User: A lone phenylalanine sits among the leucines, glutamines and arginines of a mostly helical site on an ANTAR domain-containing protein from Streptomyces. What does a nanobody need to bind there?

The target is: MAFFAISRSRPLTLLSAADLATENERLERECEQLRRAVASHAVVDQALGAVVALGQIAPEEAWRALRDVSQRTNTKLRTVAEHVLAFAQGAELPEAERLELRRAIARYRR

The starting nanobody is: QVQLVESGGGVVQPGRSLRLSCAASGSISHIQILGWYRQAPGKQRELVASIVIGLELENYADSVKGRFTISRDNSKNTMYLQMNSLKPEDTAVYYCYAREVTRYPDGRVVVRDYWGQGTQVTVSS

In silico complex, binder last:
Amino acid sequence: MAFFAISRSRPLTLLSAADLATENERLERECEQLRRAVASHAVVDQALGAVVALGQIAPEEAWRALRDVSQRTNTKLRTVAEHVLAFAQGAELPEAERLELRRAIARYRR
Amino acid sequence: QVQLVESGGGVVQPGRSLRLSCAASGSISHIQILGWYRQAPGKQRELVASIVIGLELENYADSVKGRFTISRDNSKNTMYLQMNSLKPEDTAVYYCYAREVTRYPDGRVVVRDYWGQGTQVTVSS
Repeated sequence: MAFFAISRSRPLTLLSAADLATENERLERECEQLRRAVASHAVVDQALGAVVALGQIAPEEAWRALRDVSQRTNTKLRTVAEHVLAFAQGAELPEAERLELRRAIARYRR
Repeated sequence: QVQLVESGGGVVQPGRSLRLSCAASGSISHIQILGWYRQAPGKQRELVASIVIGLELENYADSVKGRFTISRDNSKNTMYLQMNSLKPEDTAVYYCYAREVTRYPDGRVVVRDYWGQGTQVTVSS
């Protein structure tokens, strides 16, 4: 009798709730990864702008300054960028980063 | 509210020196930048020298490098501009400047710029 086969056989256009839930979870993970990547690049770019404005140096030199601070303080570049952006907004820089940023700006200034 | 007051301007001969002072009439709790600007007749206001407070980083206009020195009294709300080897092209009204940047807990950032009324510096033979 085709009715029992139909109840066990799904139309080709129907997906299980588990399949849809799996695909939603995958898409949510992908969206989160993309958001994190965009946020990371934005923070570094914003910190570049802050160093350009405060140090009155070119963007290429500001990039080198941020990288130098990261390397010399053994601190991830994104973390340095977050601190510099907060500094431009009125927070204080950690002492080691403050000293290294000043030295880097002086080194690359024309 | 903070008020900035300049002093020390005057008329001097080329090659002489002047020292400008800027006193604040209140406290600015979050100073980011202190500086001096100048405006000659018919020209736009231009940066002469500045200090980025949190970095102790000094900036100078190319036209004054090696001749002018910005400084600050650490114990007071006073900054100075030492102007040596003055030239006629340094003739201008000199303005004291301060930038306050306040960050509030809600994430809002407020920037306030303070300007003095200016002091005249005239360099003529």

Reply: Every structure and binding effect here is computed, so however plausible, none is a measurement. Numbering runs sequentially along each chain, without an antibody scheme. The binder's CDR2 loop lies against target Phe87 and the helix from Arg98 to Arg109, while CDR1 and CDR3 reach target Ala88 and Gln89.

User: Binder Leu57 rests against target Ile105 and Arg109. True or false: the Leu57 to Lys variant binds about as well as the start?

Reply: False; predicted binding is far worse. No reliable pose emerges, but a positive charge probably suits neither the nonpolar Ile105 nor the positive Arg109.

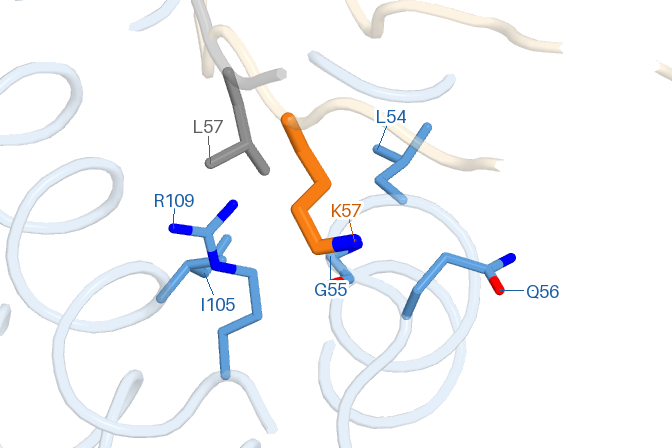
Leu57 to Lys near target Ile105 and Arg109, with the old side chain gray, the new one orange and target residues blue. Here and below, any dashes link polar atoms that lie close in one sampled model; the text counts only contacts that most of the models share.

User: What verdict would you give the mutation of that same Leu57 to Gly?

Reply: Unfavourable; predicted binding drops sharply, and the binder's placement is uncertain. With the lysine result, this suggests that the position needs nonpolar bulk against the target helix.

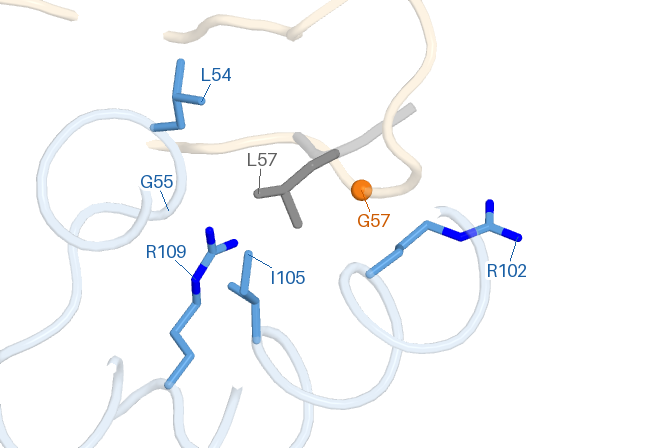
Leu57 to Gly, overlaid on the earlier pose, near target Ile105 and Arg109.

User: Binder Leu55 nestles among target Phe87, Arg98 and Leu101. Weaker or stronger with Leu55 to Trp?

Reply: Much weaker, by prediction, with no dependable structure. Tryptophan is also hydrophobic, but its rigid double ring may not fit where leucine does.

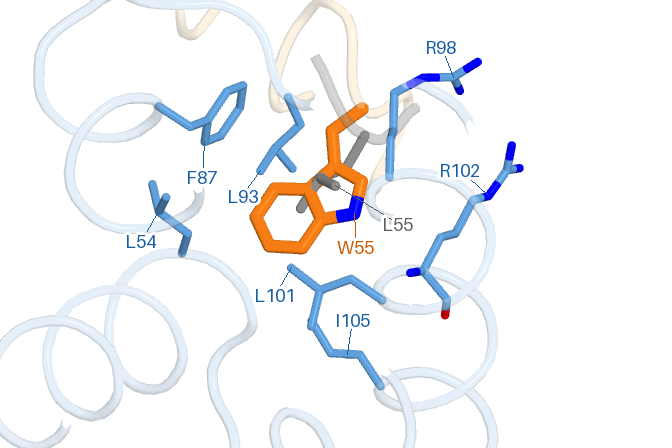
Leu55 to Trp among target Phe87, Arg98 and Leu101.

User: Take Gly54 to Tyr, Leu57 to Ile and Arg103 to Tyr together. Leu57 lies on target Ile105 and Arg109, Gly54 grazes target Phe87 and Arg98, and Arg103 grazes target Ala86, Gln89 and Ala91. Is this a downgrade?

Reply: Yes, a large predicted downgrade. Without a trustworthy pose, no single mutation can be blamed. The starting sequence remains the working design.

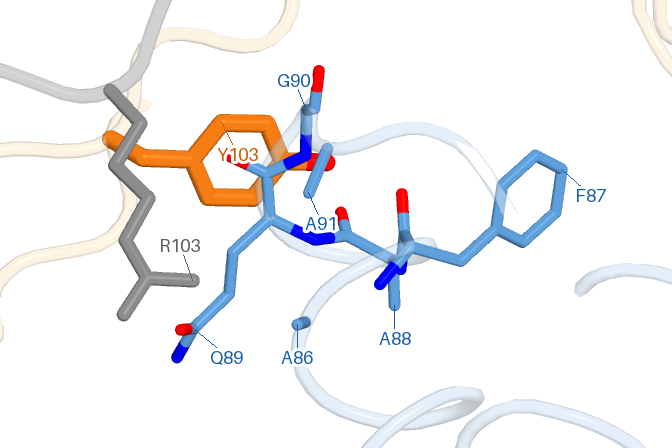
Arg103 to Tyr, overlaid on the earlier pose, near target Ala86, Gln89 and Ala91.

User: Binder Val52 leans on target Leu54. Could Val52 to Thr cost some grip?

Reply: No, the predicted grip tightens, and this becomes the working design. Threonine resembles valine in shape but carries a hydroxyl, and its new hydrogen bond to the backbone of target Leu54 may explain the gain. The pose also shifts. Binder Ile33 and Ser50 take over from binder Asn59 at target Gln56, and Asn59 trades its hydrogen bond with target Arg109 for packing.

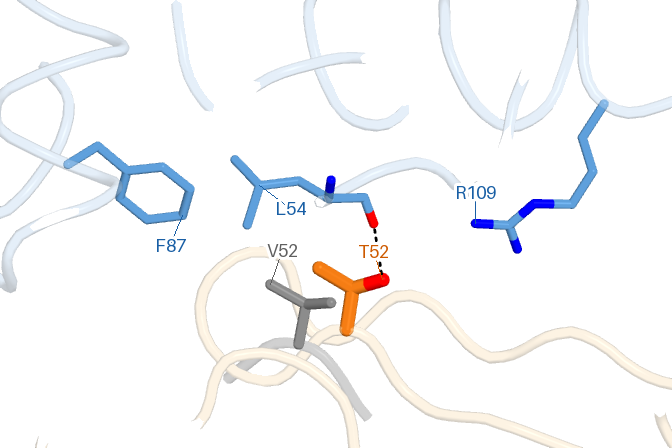
Val52 to Thr near target Leu54, Phe87 and Arg109.

User: Binder Arg99 now touches target Ala53 and hydrogen-bonds to its backbone. Verdict on Arg99 to Leu?

Reply: Strongly detrimental in the prediction, which cannot place the binder reliably. Leucine's side chain is shorter and cannot donate that hydrogen bond, a likely cause.

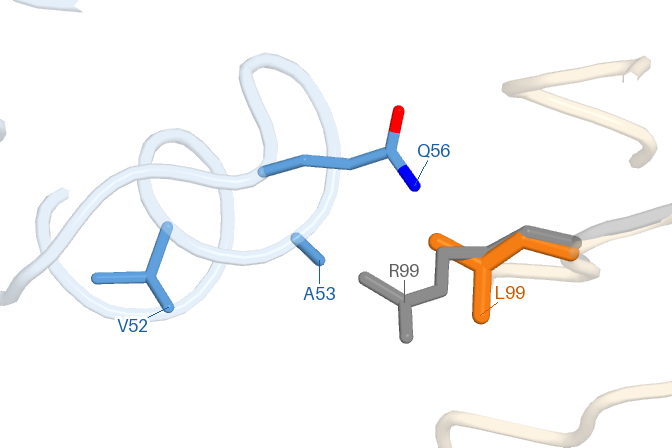
Arg99 to Leu, overlaid on the earlier pose, near target Ala53 and Gln56.

User: Combine Ile28 to Thr, Thr52 to Val and Arg99 to Lys. Ile28 has no lasting target contact, while the other two bond to the target backbone at Leu54 and Ala53. This binds about as well as the working design: true or false?

Reply: False; it is predicted to bind worse. In a shifted pose, Val52 meets target Leu54 and Phe87, while neither Thr28 nor Lys99 holds a contact. Losing the backbone bonds plausibly hurts, though the mutations' shares cannot be separated.

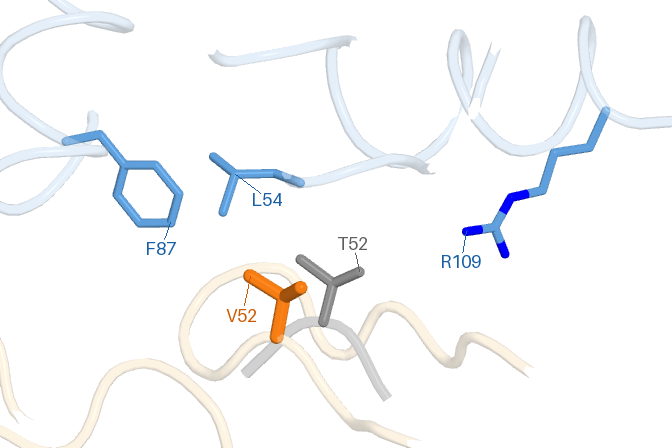
Thr52 to Val near target Leu54, Phe87 and Arg109.

User: Binder Glu56 only brushes target Arg102. How would you judge Glu56 to Asp?

Reply: Neutral; predicted binding is flat, so Glu56 stays. Aspartate keeps the charge and the glancing contact, which may be why. Binder Leu55 gains packing against target Arg102 without evident benefit.

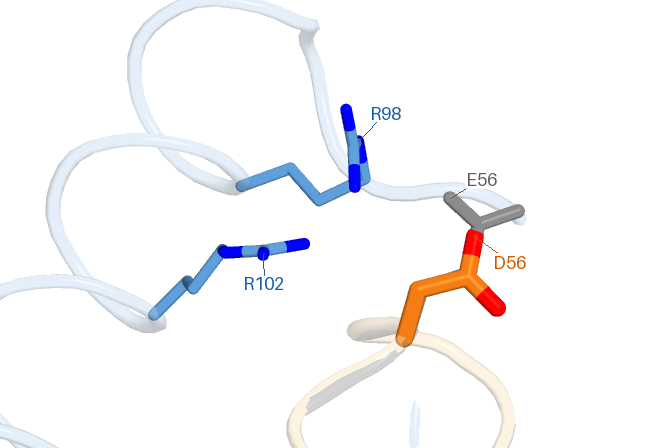
Glu56 to Asp near target Arg98 and Arg102.

User: Consider Gln32 to Asn, Glu58 to Thr and Arg103 to Leu. Gln32 touches target Leu54 and bonds to the backbone of target Ala88. Glu58 skims target Arg109. Arg103 hydrogen-bonds to target Gln46 and Gln89 and lies along target Leu85 and Gln89. Weaker or stronger?

Reply: Stronger, as modelled, and all three enter the working design. Asn32 and Thr58 keep the old contacts. Leu103 does too, except that it packs against target Gln46 instead of bonding to it. Binder Val109 loses contact with target Ala50. These small changes don't explain the gain or single out a mutation.

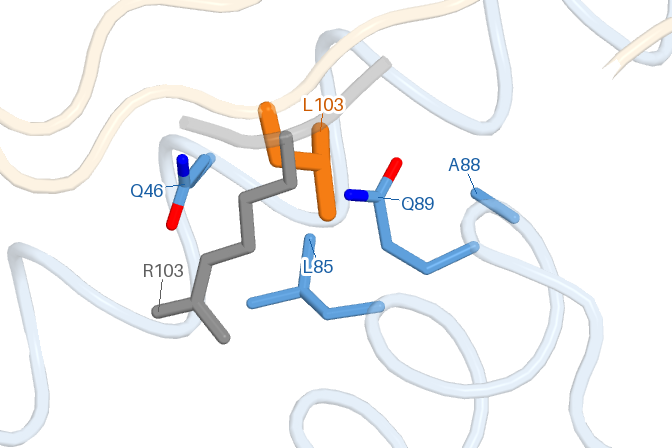
Arg103 to Leu near target Gln46, Leu85 and Gln89.

User: Binder Gly54 makes only faint contact with target Phe87 and Arg98. Should Gly54 to Gln count as a downgrade?

Reply: Yes, a predicted downgrade. Gln54 settles against Phe87 and CDR3 gains contacts with target Gln46 and Ala53, so the contacts don't account for it. Perhaps the loop needs a backbone shape that glycine adopts more easily.

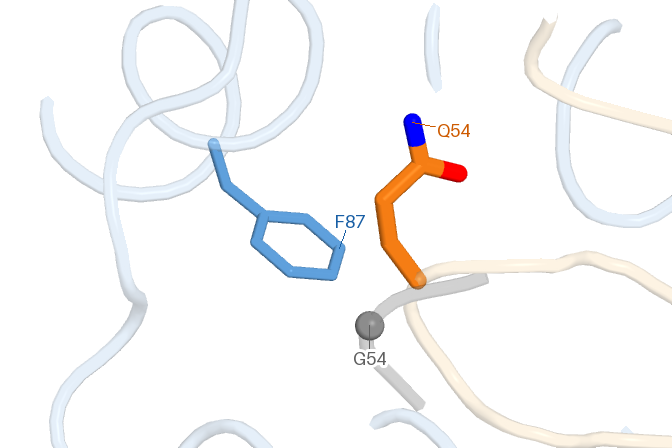
Gly54 to Gln beside target Phe87.

User: Now Leu55 to Arg, Tyr97 to Arg and Leu103 to Ile. Leu55 sits on target Phe87 and Leu101, Tyr97 brushes target Gln56, and Leu103 covers target Gln46, Leu85 and Gln89. Could these loosen the grip?

Reply: Yes, the predicted grip loosens greatly, leaving no credible pose. A charge in Leu55's largely nonpolar niche is a reasonable suspect, but this variant doesn't isolate it.

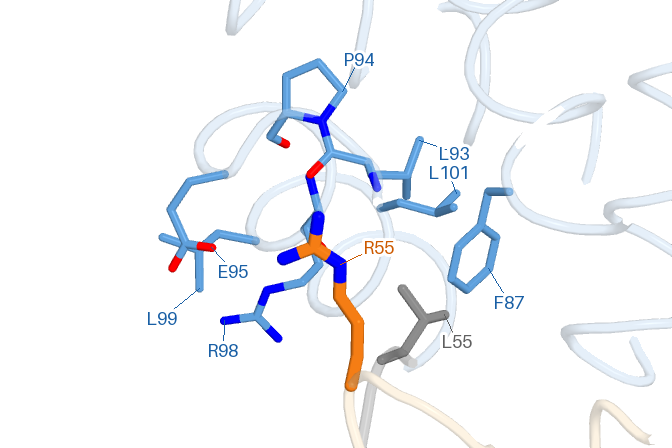
Leu55 to Arg, overlaid on the earlier pose, near target Phe87, Arg98 and Leu101.

User: Binder Glu56 bonds through its backbone to target Arg102, Arg99 holds target Ala53, and binder Thr102 grazes target Gln89. Verdict on Glu56 to Asp, Arg99 to Asn and Thr102 to Tyr?

Reply: Detrimental to predicted binding. Asp56 and Tyr102 keep their predecessors' contacts, but Asn99 hardly reaches Ala53. Its lost hydrogen bond is a plausible cause, though the other mutations may contribute.

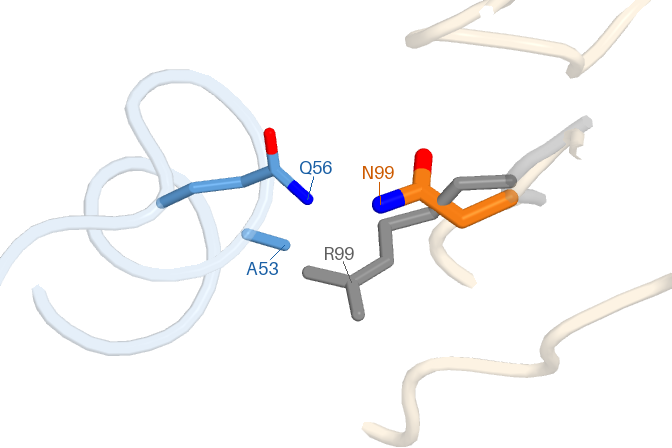
Arg99 to Asn near target Ala53 and Gln56.

User: Binder His30 just reaches target Gln89. True or false: His30 to Arg leaves binding about equal?

Reply: True, by prediction, so His30 stays. Arg30 lies against target Gln89 and bonds to the target backbone there and at Ala88, while CDR3 contacts rearrange. The cost of ordering a flexible side chain may cancel the new bonds.

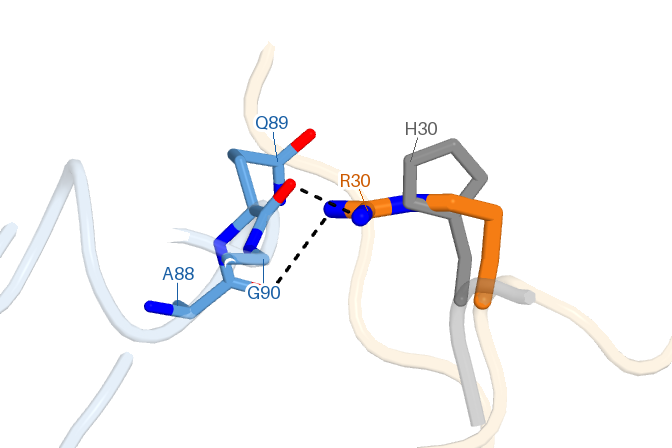
His30 to Arg near target Ala88 and Gln89.

User: Binder Thr52 hydrogen-bonds to the backbone of target Leu54. What verdict would you give Thr52 to Ile?

Reply: Favourable; predicted binding rises, and Ile52 joins the working design. It gives up the bond and packs against target Ile105. Binder Leu55 gains a backbone bond to target Arg98, Leu57 meets target Ala106, and Tyr97 bonds to target Gln56. Threonine and isoleucine seem to improve on valine by different routes, one with a hydroxyl and the other with longer nonpolar reach.

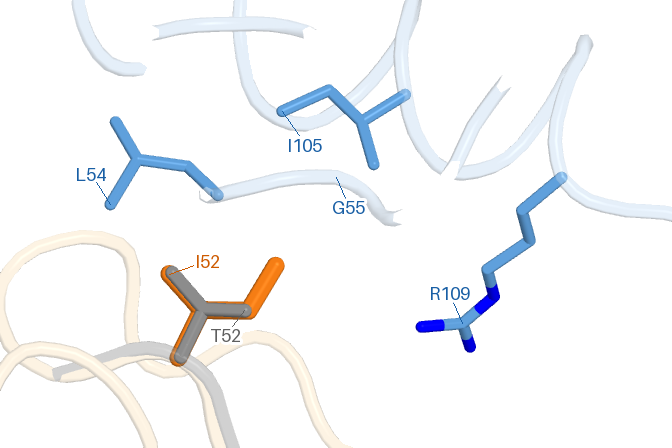
Thr52 to Ile near target Leu54 and Ile105.

User: Back to binder His30, at the fringe of target Gln89. Weaker or stronger with His30 to Leu?

Reply: Neither, as computed, and it is not kept. Leu30 makes no stable contact. With histidine, arginine and leucine faring alike, this position probably contributes little.

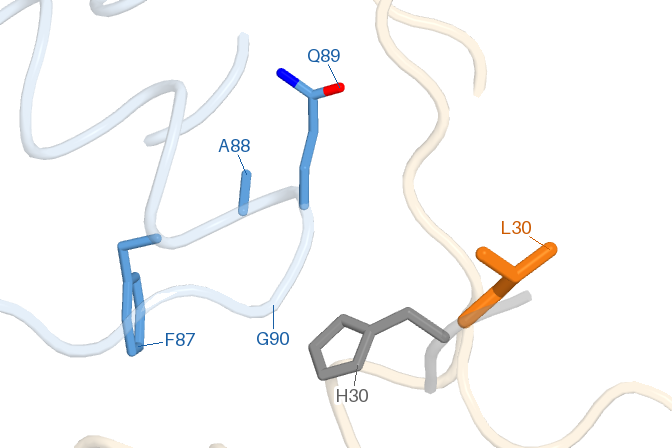
His30 to Leu near target Ala88 and Gln89.

User: Binder Leu103 rests on target Gln46, Leu85 and Gln89. Is returning Leu103 to Arg a downgrade?

Reply: No, the prediction is essentially a lateral move, and Leu103 stays. Arginine still lies along Leu85 and Gln89 and restores hydrogen bonds to Gln46 and Gln89. Either side chain apparently supplies enough packing, which cautions against crediting Leu103 for the earlier combined gain.

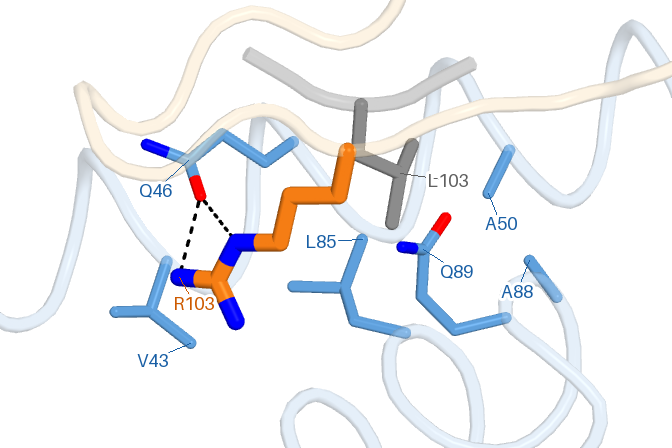
Leu103 to Arg near target Gln46, Leu85 and Gln89.

User: Take Leu55 to Trp, Arg99 to Ser and Leu103 to Tyr. Leu55 fits among target Phe87, Arg98 and Leu101, Arg99 contacts target Ala53 and Gln56, and Leu103 lies on target Gln46, Leu85 and Gln89. Might the grip suffer?

Reply: Yes, it is predicted to loosen severely, and the pose is unresolved. That fits the earlier losses from Trp55 alone and from replacing Arg99, but leaves the effect of Tyr103 unknown.

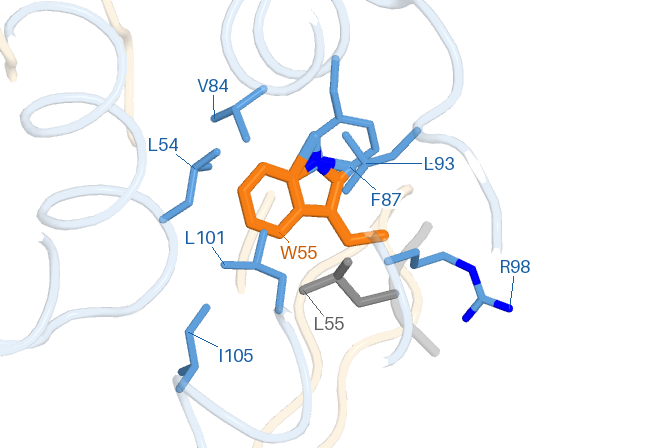
Leu55 to Trp near target Phe87, Arg98 and Leu101.

User: Leu55 occupies that same niche, binder Gly107 skims target Gln46, and binder Val109 presses on target Gln46 and Gly49. Verdict on Leu55 to Val, Gly107 to Ser and Val109 to Trp?

Reply: Heavily detrimental in the prediction, with no reliable placement. Valine may underfill the niche, or tryptophan may crowd the target helix, but the causes are entangled.

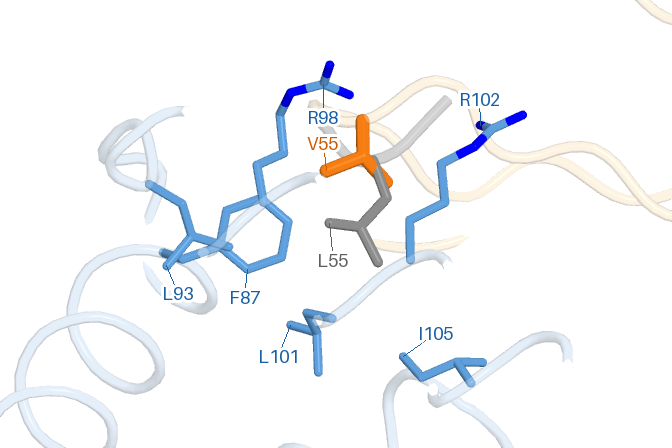
Leu55 to Val, overlaid on the earlier pose, near target Phe87, Arg98 and Leu101.

User: Which design comes out best?

Reply: The one carrying Gln32 to Asn, Val52 to Ile, Glu58 to Thr and Arg103 to Leu. It is predicted to bind far better than the start, with a confidently modelled interface.

Its sequence is: QVQLVESGGGVVQPGRSLRLSCAASGSISHINILGWYRQAPGKQRELVASIIIGLELTNYADSVKGRFTISRDNSKNTMYLQMNSLKPEDTAVYYCYAREVTLYPDGRVVVRDYWGQGTQVTVSS

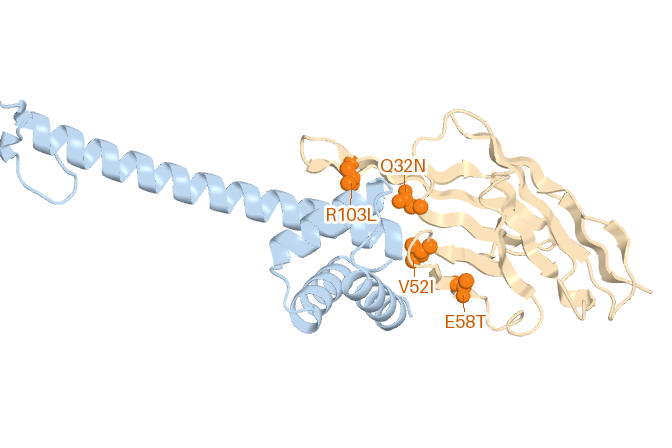
The whole final complex, with the target pale blue, the binder pale orange and side chains that differ from the start as orange spheres.

User: So what does this target want from a binder?

Reply: The predictions favour medium-sized aliphatic side chains in CDR2: Leu55 against target Phe87, Arg98 and Leu101, Leu57 along the target helix from Arg102 to Arg109, and Ile52 against target Ile105.

Around that core, they favour binder Arg99, long enough to hydrogen-bond to the backbone of target Ala53. Binder Asn32 and Tyr97 add bonds to target Ala88 and Gln56, and binder Val109 covers target Gln46 and Gly49, though no variant tests these singly. Binder position 103 accepts leucine or arginine, 56 accepts either acid, and 30 is tolerant.

They argue against lysine or glycine at binder position 57, tryptophan at 55, and replacing Gly54 or Arg99. Every variant that changes Leu55 or Leu57 fares far worse, so both are best kept. Extra contacts alone, as with Arg30 or Gln54, do not ensure better predicted binding.